# A nanobody against a Flavobacteriaceae CAP domain

## The site

The site on this CAP domain-containing protein from Flavobacteriaceae posed a problem of mixed chemistry. A helix presented aromatic and aliphatic groups beside charged ones, with an acidic N-terminal stretch nearby. A binder had to cover the nonpolar surface without stranding polar groups that would otherwise be solvated.

Target sequence: MASEITEDYTIDLNLAKETNWEMAEEITYYINQHRASVGLNPIVIDQQHASAYAVEHTKYMIAIENMNHDNFYYRQQALTYQGAQRVGENVAFGYQDGQSVVRAWLNSPSHKRNIEGDYTHSGFGIVQNSNGSYYFTQLFYKN

Starting nanobody (VHH), numbered sequentially: DVQLQASGGGSVQAGGSLRLSCVASQNIFRNAVMGWYRQVPGSQRERVALILTRIRNYAGSVEGRFTISRDNAKNSIYLQMNNLKPEDSAVYYCRAYYKDDYWGQGTQVTVSS

All structures and binding outcomes were predicted from computer-generated interfaces, and none was measured.

In the starting model, CDR2 lay across the target's E56, K59 and Y60 and extended to its N-terminus. CDR1 met target K59 and A63, while CDR3 reached target I62 and Q128 to S130. Each step mutated the best binder so far, called the reference.

## The CDR2 and CDR3 contacts

Step 1 made R54->K in CDR2, and by the model's reckoning the variant bound about as well as the reference. The arginine had hydrogen-bonded to the backbone of target D8. The lysine formed a salt bridge with D8 and lay against it and target Y74, apparently an even trade. The reference was unchanged.

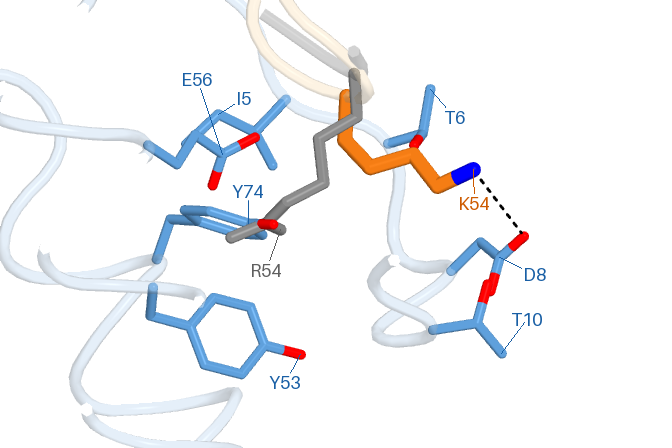
R54->K near target D8 and Y74, with the old side chain in gray, the new one in orange and target residues in blue. Each close-up shows one of several predicted models, with close polar atoms joined by dashes; the text follows the consensus of the predictions, so the two can differ.

Step 2, T53->N in CDR2, registered a large predicted gain in affinity. Like the threonine, the asparagine hydrogen-bonded to target E56, but it also packed against that residue, and binder N31 gained contact with target L15. The longer amide may have fitted the glutamate more closely while still donating a hydrogen bond. This variant became the reference.

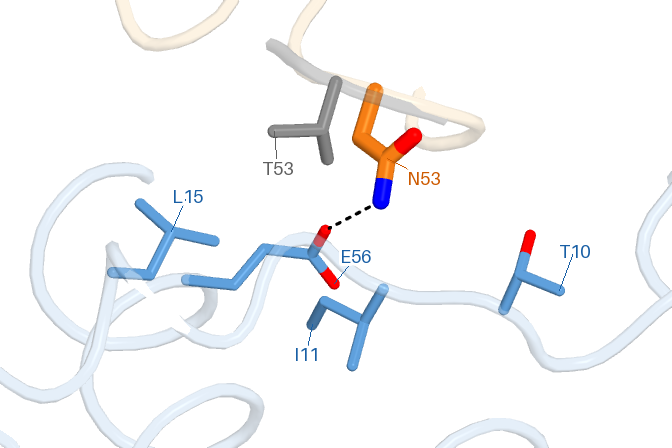
T53->N beside target T10, I11, L15 and E56.

In step 3, introducing Y97->W into CDR3 increased the computed affinity. The tyrosine had rested on target I62 and hydrogen-bonded to the backbone of target Q128. The tryptophan gave up that bond but covered both I62 and target K59, and binder N57 picked up target I64. The broad indole probably suited the nonpolar surface of the isoleucine and the lysine's methylene chain. The mutation was carried forward.

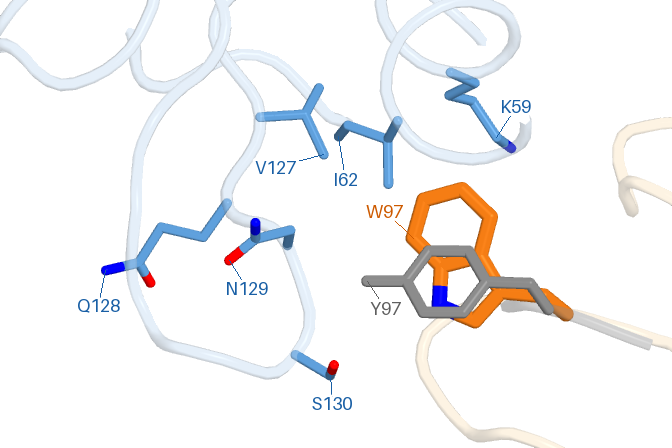
Y97->W with target K59, I62 and Q128.

Step 4 repeated R54->K, which was predicted to roughly preserve affinity relative to the updated reference. Arginine now only grazed target D8, whereas lysine settled against it, but binder N57 lost target I64. The two basic residues again seemed interchangeable, and arginine was retained.

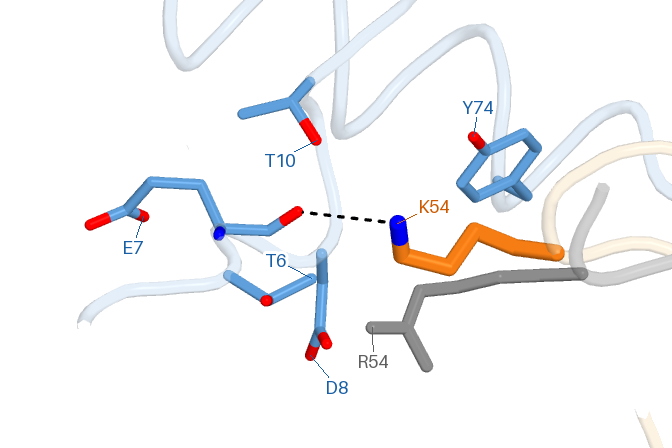
R54->K near target E7, D8 and T10.

## Around target A63

Step 5 placed V33->R in CDR1, and modelled binding was severely impaired. The valine had sat against target K59 and A63. The variant could not be placed reliably on the target, so its contacts were unknown. A long cation may have been too bulky for this space and poorly suited to a neighboring lysine. Valine stayed.

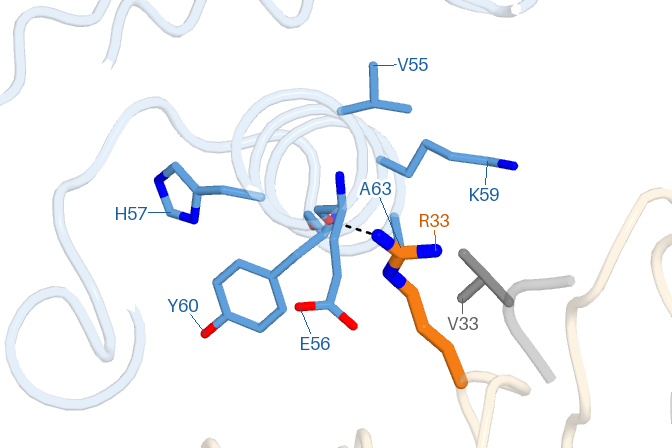
V33->R facing target K59, Y60 and A63.

Step 6 tested L50->H in CDR2, which the model reckoned a much weaker binder than the reference. Histidine touched target A63 as leucine had, while binder N53 lost its packing with target E56. These changes explained little of the size of the loss, although a polar, flat ring was plausibly a poor partner for a methyl group. The mutation was rejected.

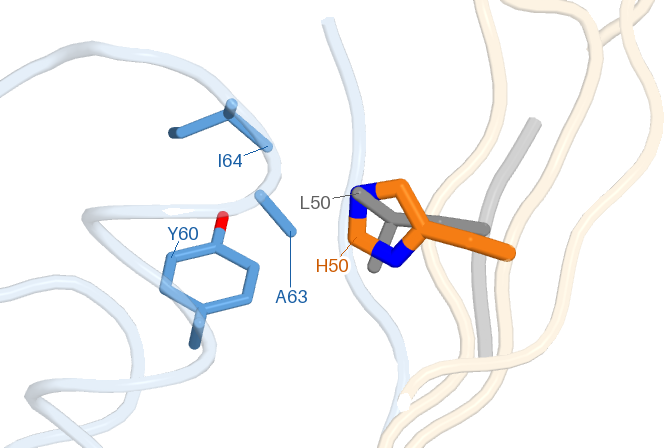
L50->H near target Y60, A63 and I64.

## The acidic flank

Step 7 combined R54->K with Y98->K in CDR3, and the pair showed a predicted affinity gain. Where arginine had grazed target D8, the lysine at 54 lay against it and hydrogen-bonded to the backbone of target T10. Binder Y98 had brushed target E18 and K59, and its replacement brushed only K59. Contacts from binder L52 to target K59 and from binder N57 to target I64 disappeared.

R54->K alone had been neutral on this same reference, which pointed to Y98->K or to the combination. Added positive charge might suit an acidic target, but the contacts showed no clear role for K98. Both mutations entered the reference.

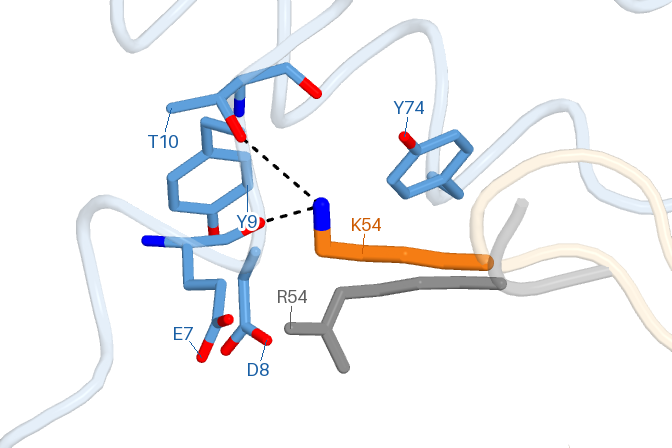
R54->K near target D8, T10 and Y74.

## CDR2 along the E56 to I64 helix

In step 8, introducing L52->N sharply decreased the predicted affinity. Leucine had packed against target E56. Asparagine instead hydrogen-bonded to its backbone, and binder I55 lost contact with the same glutamate. The new bond apparently did not repay the loss of nonpolar cover, and leucine was kept.

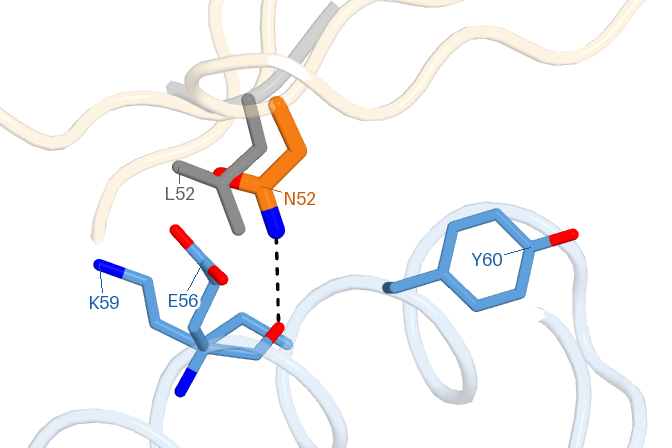
L52->N beside target E56, K59 and Y60.

Step 9 paired L50->V with N57->V, which together were predicted to reduce affinity greatly. L50 had covered target Y60 and A63, but the shorter valine made no lasting contact. At 57, valine touched target S3, Y60 and I64 but lacked the asparagine's hydrogen bond to Y60.

Elsewhere, binder V33 lost target A63, binder L52 gained target K59 and Y60, and framework R47 hydrogen-bonded to the A63 backbone. Either mutation could have caused the loss, and neither was kept.

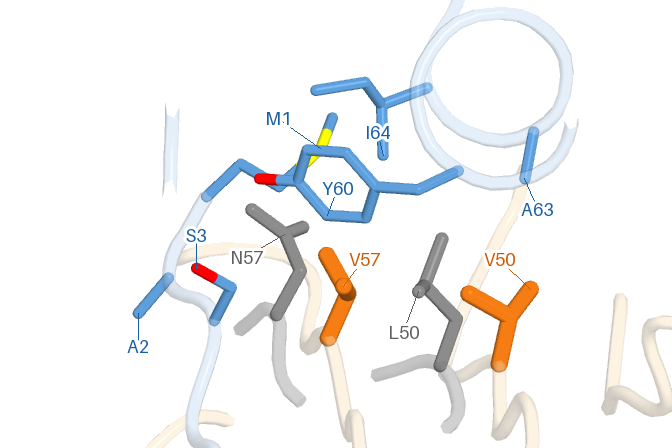
L50->V and N57->V around target S3, Y60, A63 and I64.

Step 10 made L50->A alone, and binding in the model was heavily impaired. Alanine no longer held target Y60 or A63, although binder N57 regained target I64. Together with the histidine result, this suggested that position 50 needed both reach and aliphatic character. The reference stood.

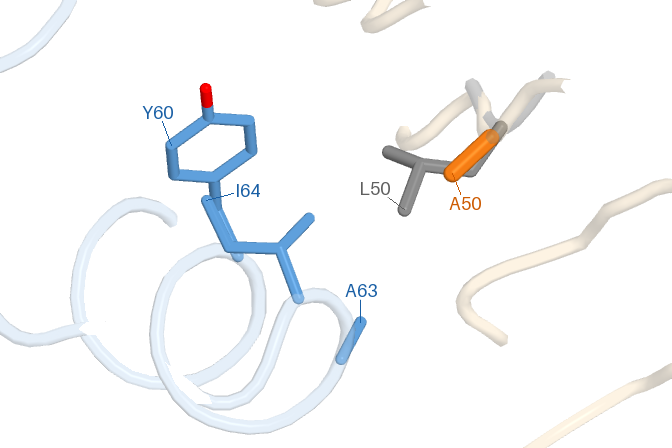
L50->A opposite target Y60, A63 and I64.

Step 11, I55->F, gave a far weaker binder by the model's estimate. Isoleucine had nestled among target E56, Y60 and N71. Phenylalanine kept E56 and N71 but exchanged Y60 for target Y74. Binder K54 also packed against and hydrogen-bonded to Y74, and binder L52 reached Y60. The ring may have fitted less well than the branched chain, though the contacts alone did not account for so large a loss. It was discarded.

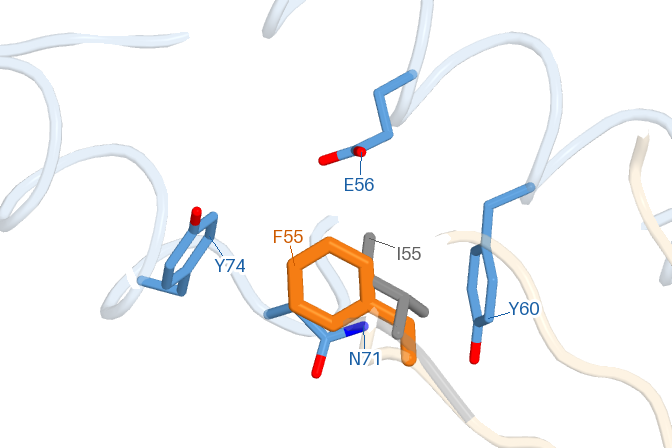
I55->F among target E56, Y60, N71 and Y74.

Step 12, L52->H, registered a large predicted loss of affinity. Histidine kept the leucine's contact with target E56 and added target K59, so lost contacts were not the explanation. As with asparagine, the cost may have come from burying polar atoms where leucine had offered only hydrocarbon. Leucine remained.

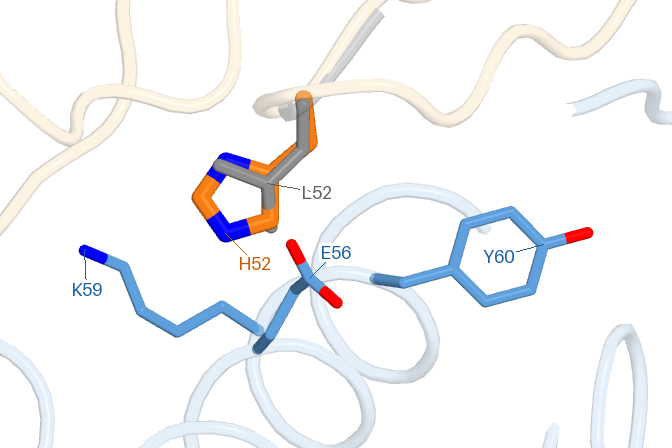
L52->H against target E56, K59 and Y60.

## CDR1 and the helix face

In step 13, introducing R30->D in CDR1 together with L50->T decreased the computed affinity. R30 had formed a salt bridge with target D12, whereas aspartate found no stable partner. Threonine only skimmed target A63 and I64, where leucine had covered Y60 and A63.

Binder N31 and N53 lost their packing with target D12 and E56, respectively, while binder L52 gained target K59 and Y60 and binder N57 gained target I64. Both the charge reversal and the shorter side chain were plausible causes, and the pair was dropped.

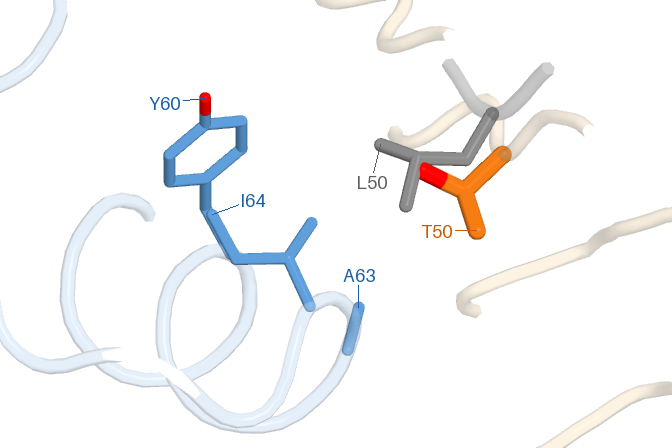
L50->T near target Y60, A63 and I64.

Step 14 joined A32->E in CDR1 with N57->I, and the pair was predicted to reduce affinity relative to the reference. A32 had made no consistent contact. The glutamate formed a salt bridge with target K59 but also approached the like charge of target E18. Isoleucine at 57 still touched target Y60 but could not hydrogen-bond to it.

The binder also shifted on the target, with its W97 moving from target I62 to A63 and its L52 reaching target Y60. Repulsion, the missing bond or the shift could each have contributed. Neither mutation was adopted.

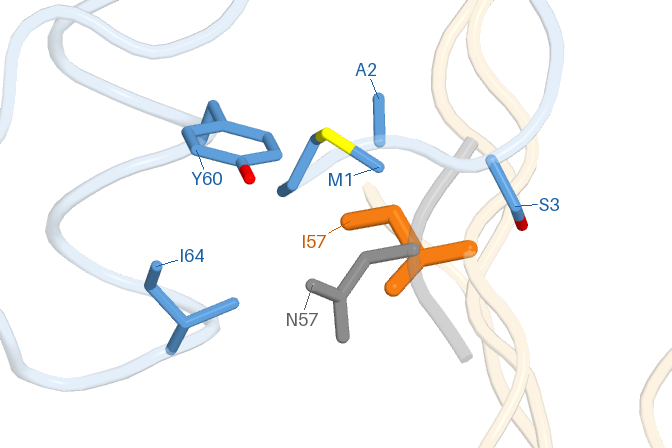
N57->I near target Y60 and I64.

## Contacts with the N-terminal stretch

Step 15 made N53->L, and predicted binding was strongly impaired. Leucine kept the asparagine's packing with target E56 and added target I11, but lost the hydrogen bond to E56. Threonine and asparagine had both supplied that bond, so leucine probably crowded a carboxylate without offering it a donor. Asparagine was retained.

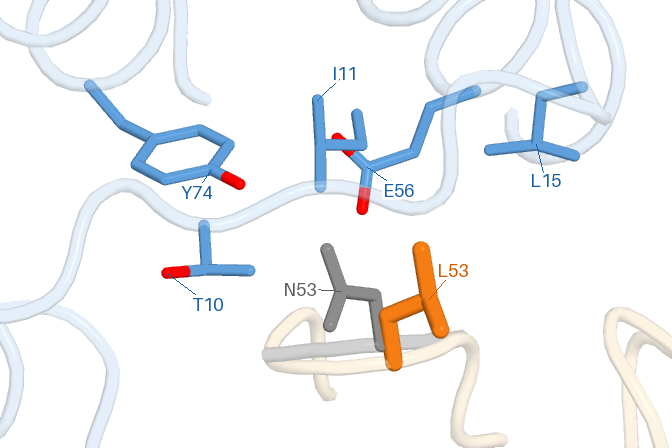
N53->L near target I11 and E56.

Step 16, K54->D, produced a weaker binder according to the model. The lysine's contact with target D8 and its hydrogen bond to the target T10 backbone were lost, and the aspartate merely brushed target Y74. Since arginine and lysine had performed alike, this position seemed to favor a long, basic side chain facing the acidic stretch. Lysine stayed.

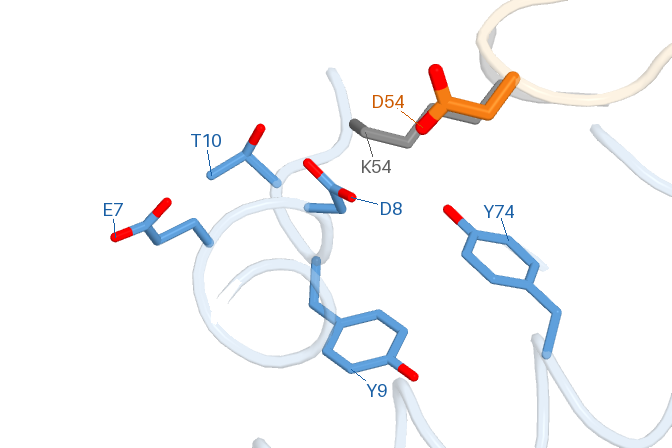
K54->D near target E7, D8, T10 and Y74.

Step 17 combined N31->Y with W97->K and showed a large predicted drop in affinity. Tyrosine kept the asparagine's packing and hydrogen bond with target D12 and its backbone bond to target K59, but lost target L15. Lysine at 97 made no persistent contact where tryptophan had covered target K59 and I62. Losing the indole was a plausible cause, but the two effects were not separated. The pair was rejected.

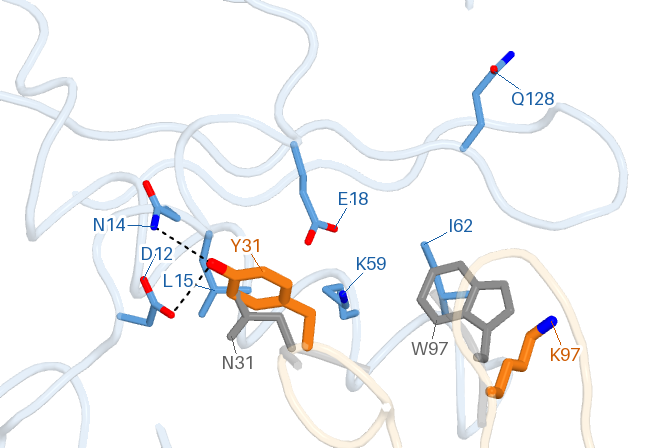
N31->Y and W97->K with target D12, L15, K59 and I62.

## What the target favored

The best design came from step 7 and carried T53->N, R54->K, Y97->W and Y98->K. It was predicted to bind far better than the starting nanobody, and its interface was modelled with confidence.

Final sequence: DVQLQASGGGSVQAGGSLRLSCVASQNIFRNAVMGWYRQVPGSQRERVALILNKIRNYAGSVEGRFTISRDNAKNSIYLQMNNLKPEDSAVYYCRAWKKDDYWGQGTQVTVSS

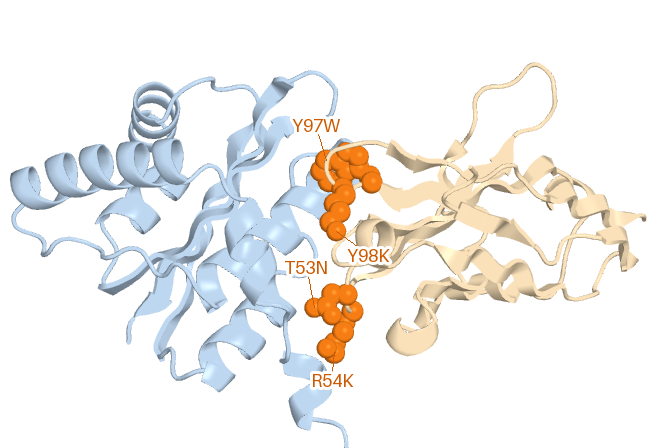
The final complex, with the target in pale blue, the binder in pale orange and the side chains that differ from the start as orange spheres.

The predictions favored aliphatic side chains along the target's E56 to I64 helix: binder V33 against K59 and A63, L50 over Y60 and A63, L52 against E56, and I55 among E56, Y60 and N71. At binder position 97, they preferred tryptophan spanning target K59 and I62.

Around this core, they favored a hydrogen-bond donor for target E56 at binder position 53, with asparagine the best tested, and a basic residue at 54 near target D8. Binder R30 and N31 at target D12, N57 at target Y60, and K98 also belonged to the best design, but these positions were changed only in pairs, so their individual value was less certain.

The predictions argued against shortening binder L50, placing polar side chains at 50 or 52, and introducing arginine at 33, phenylalanine at 55, leucine at 53 or an acid at 54. Extra contacts did not by themselves improve predicted binding, which appeared to depend more on matching each side chain's shape and polarity to the surface it faced.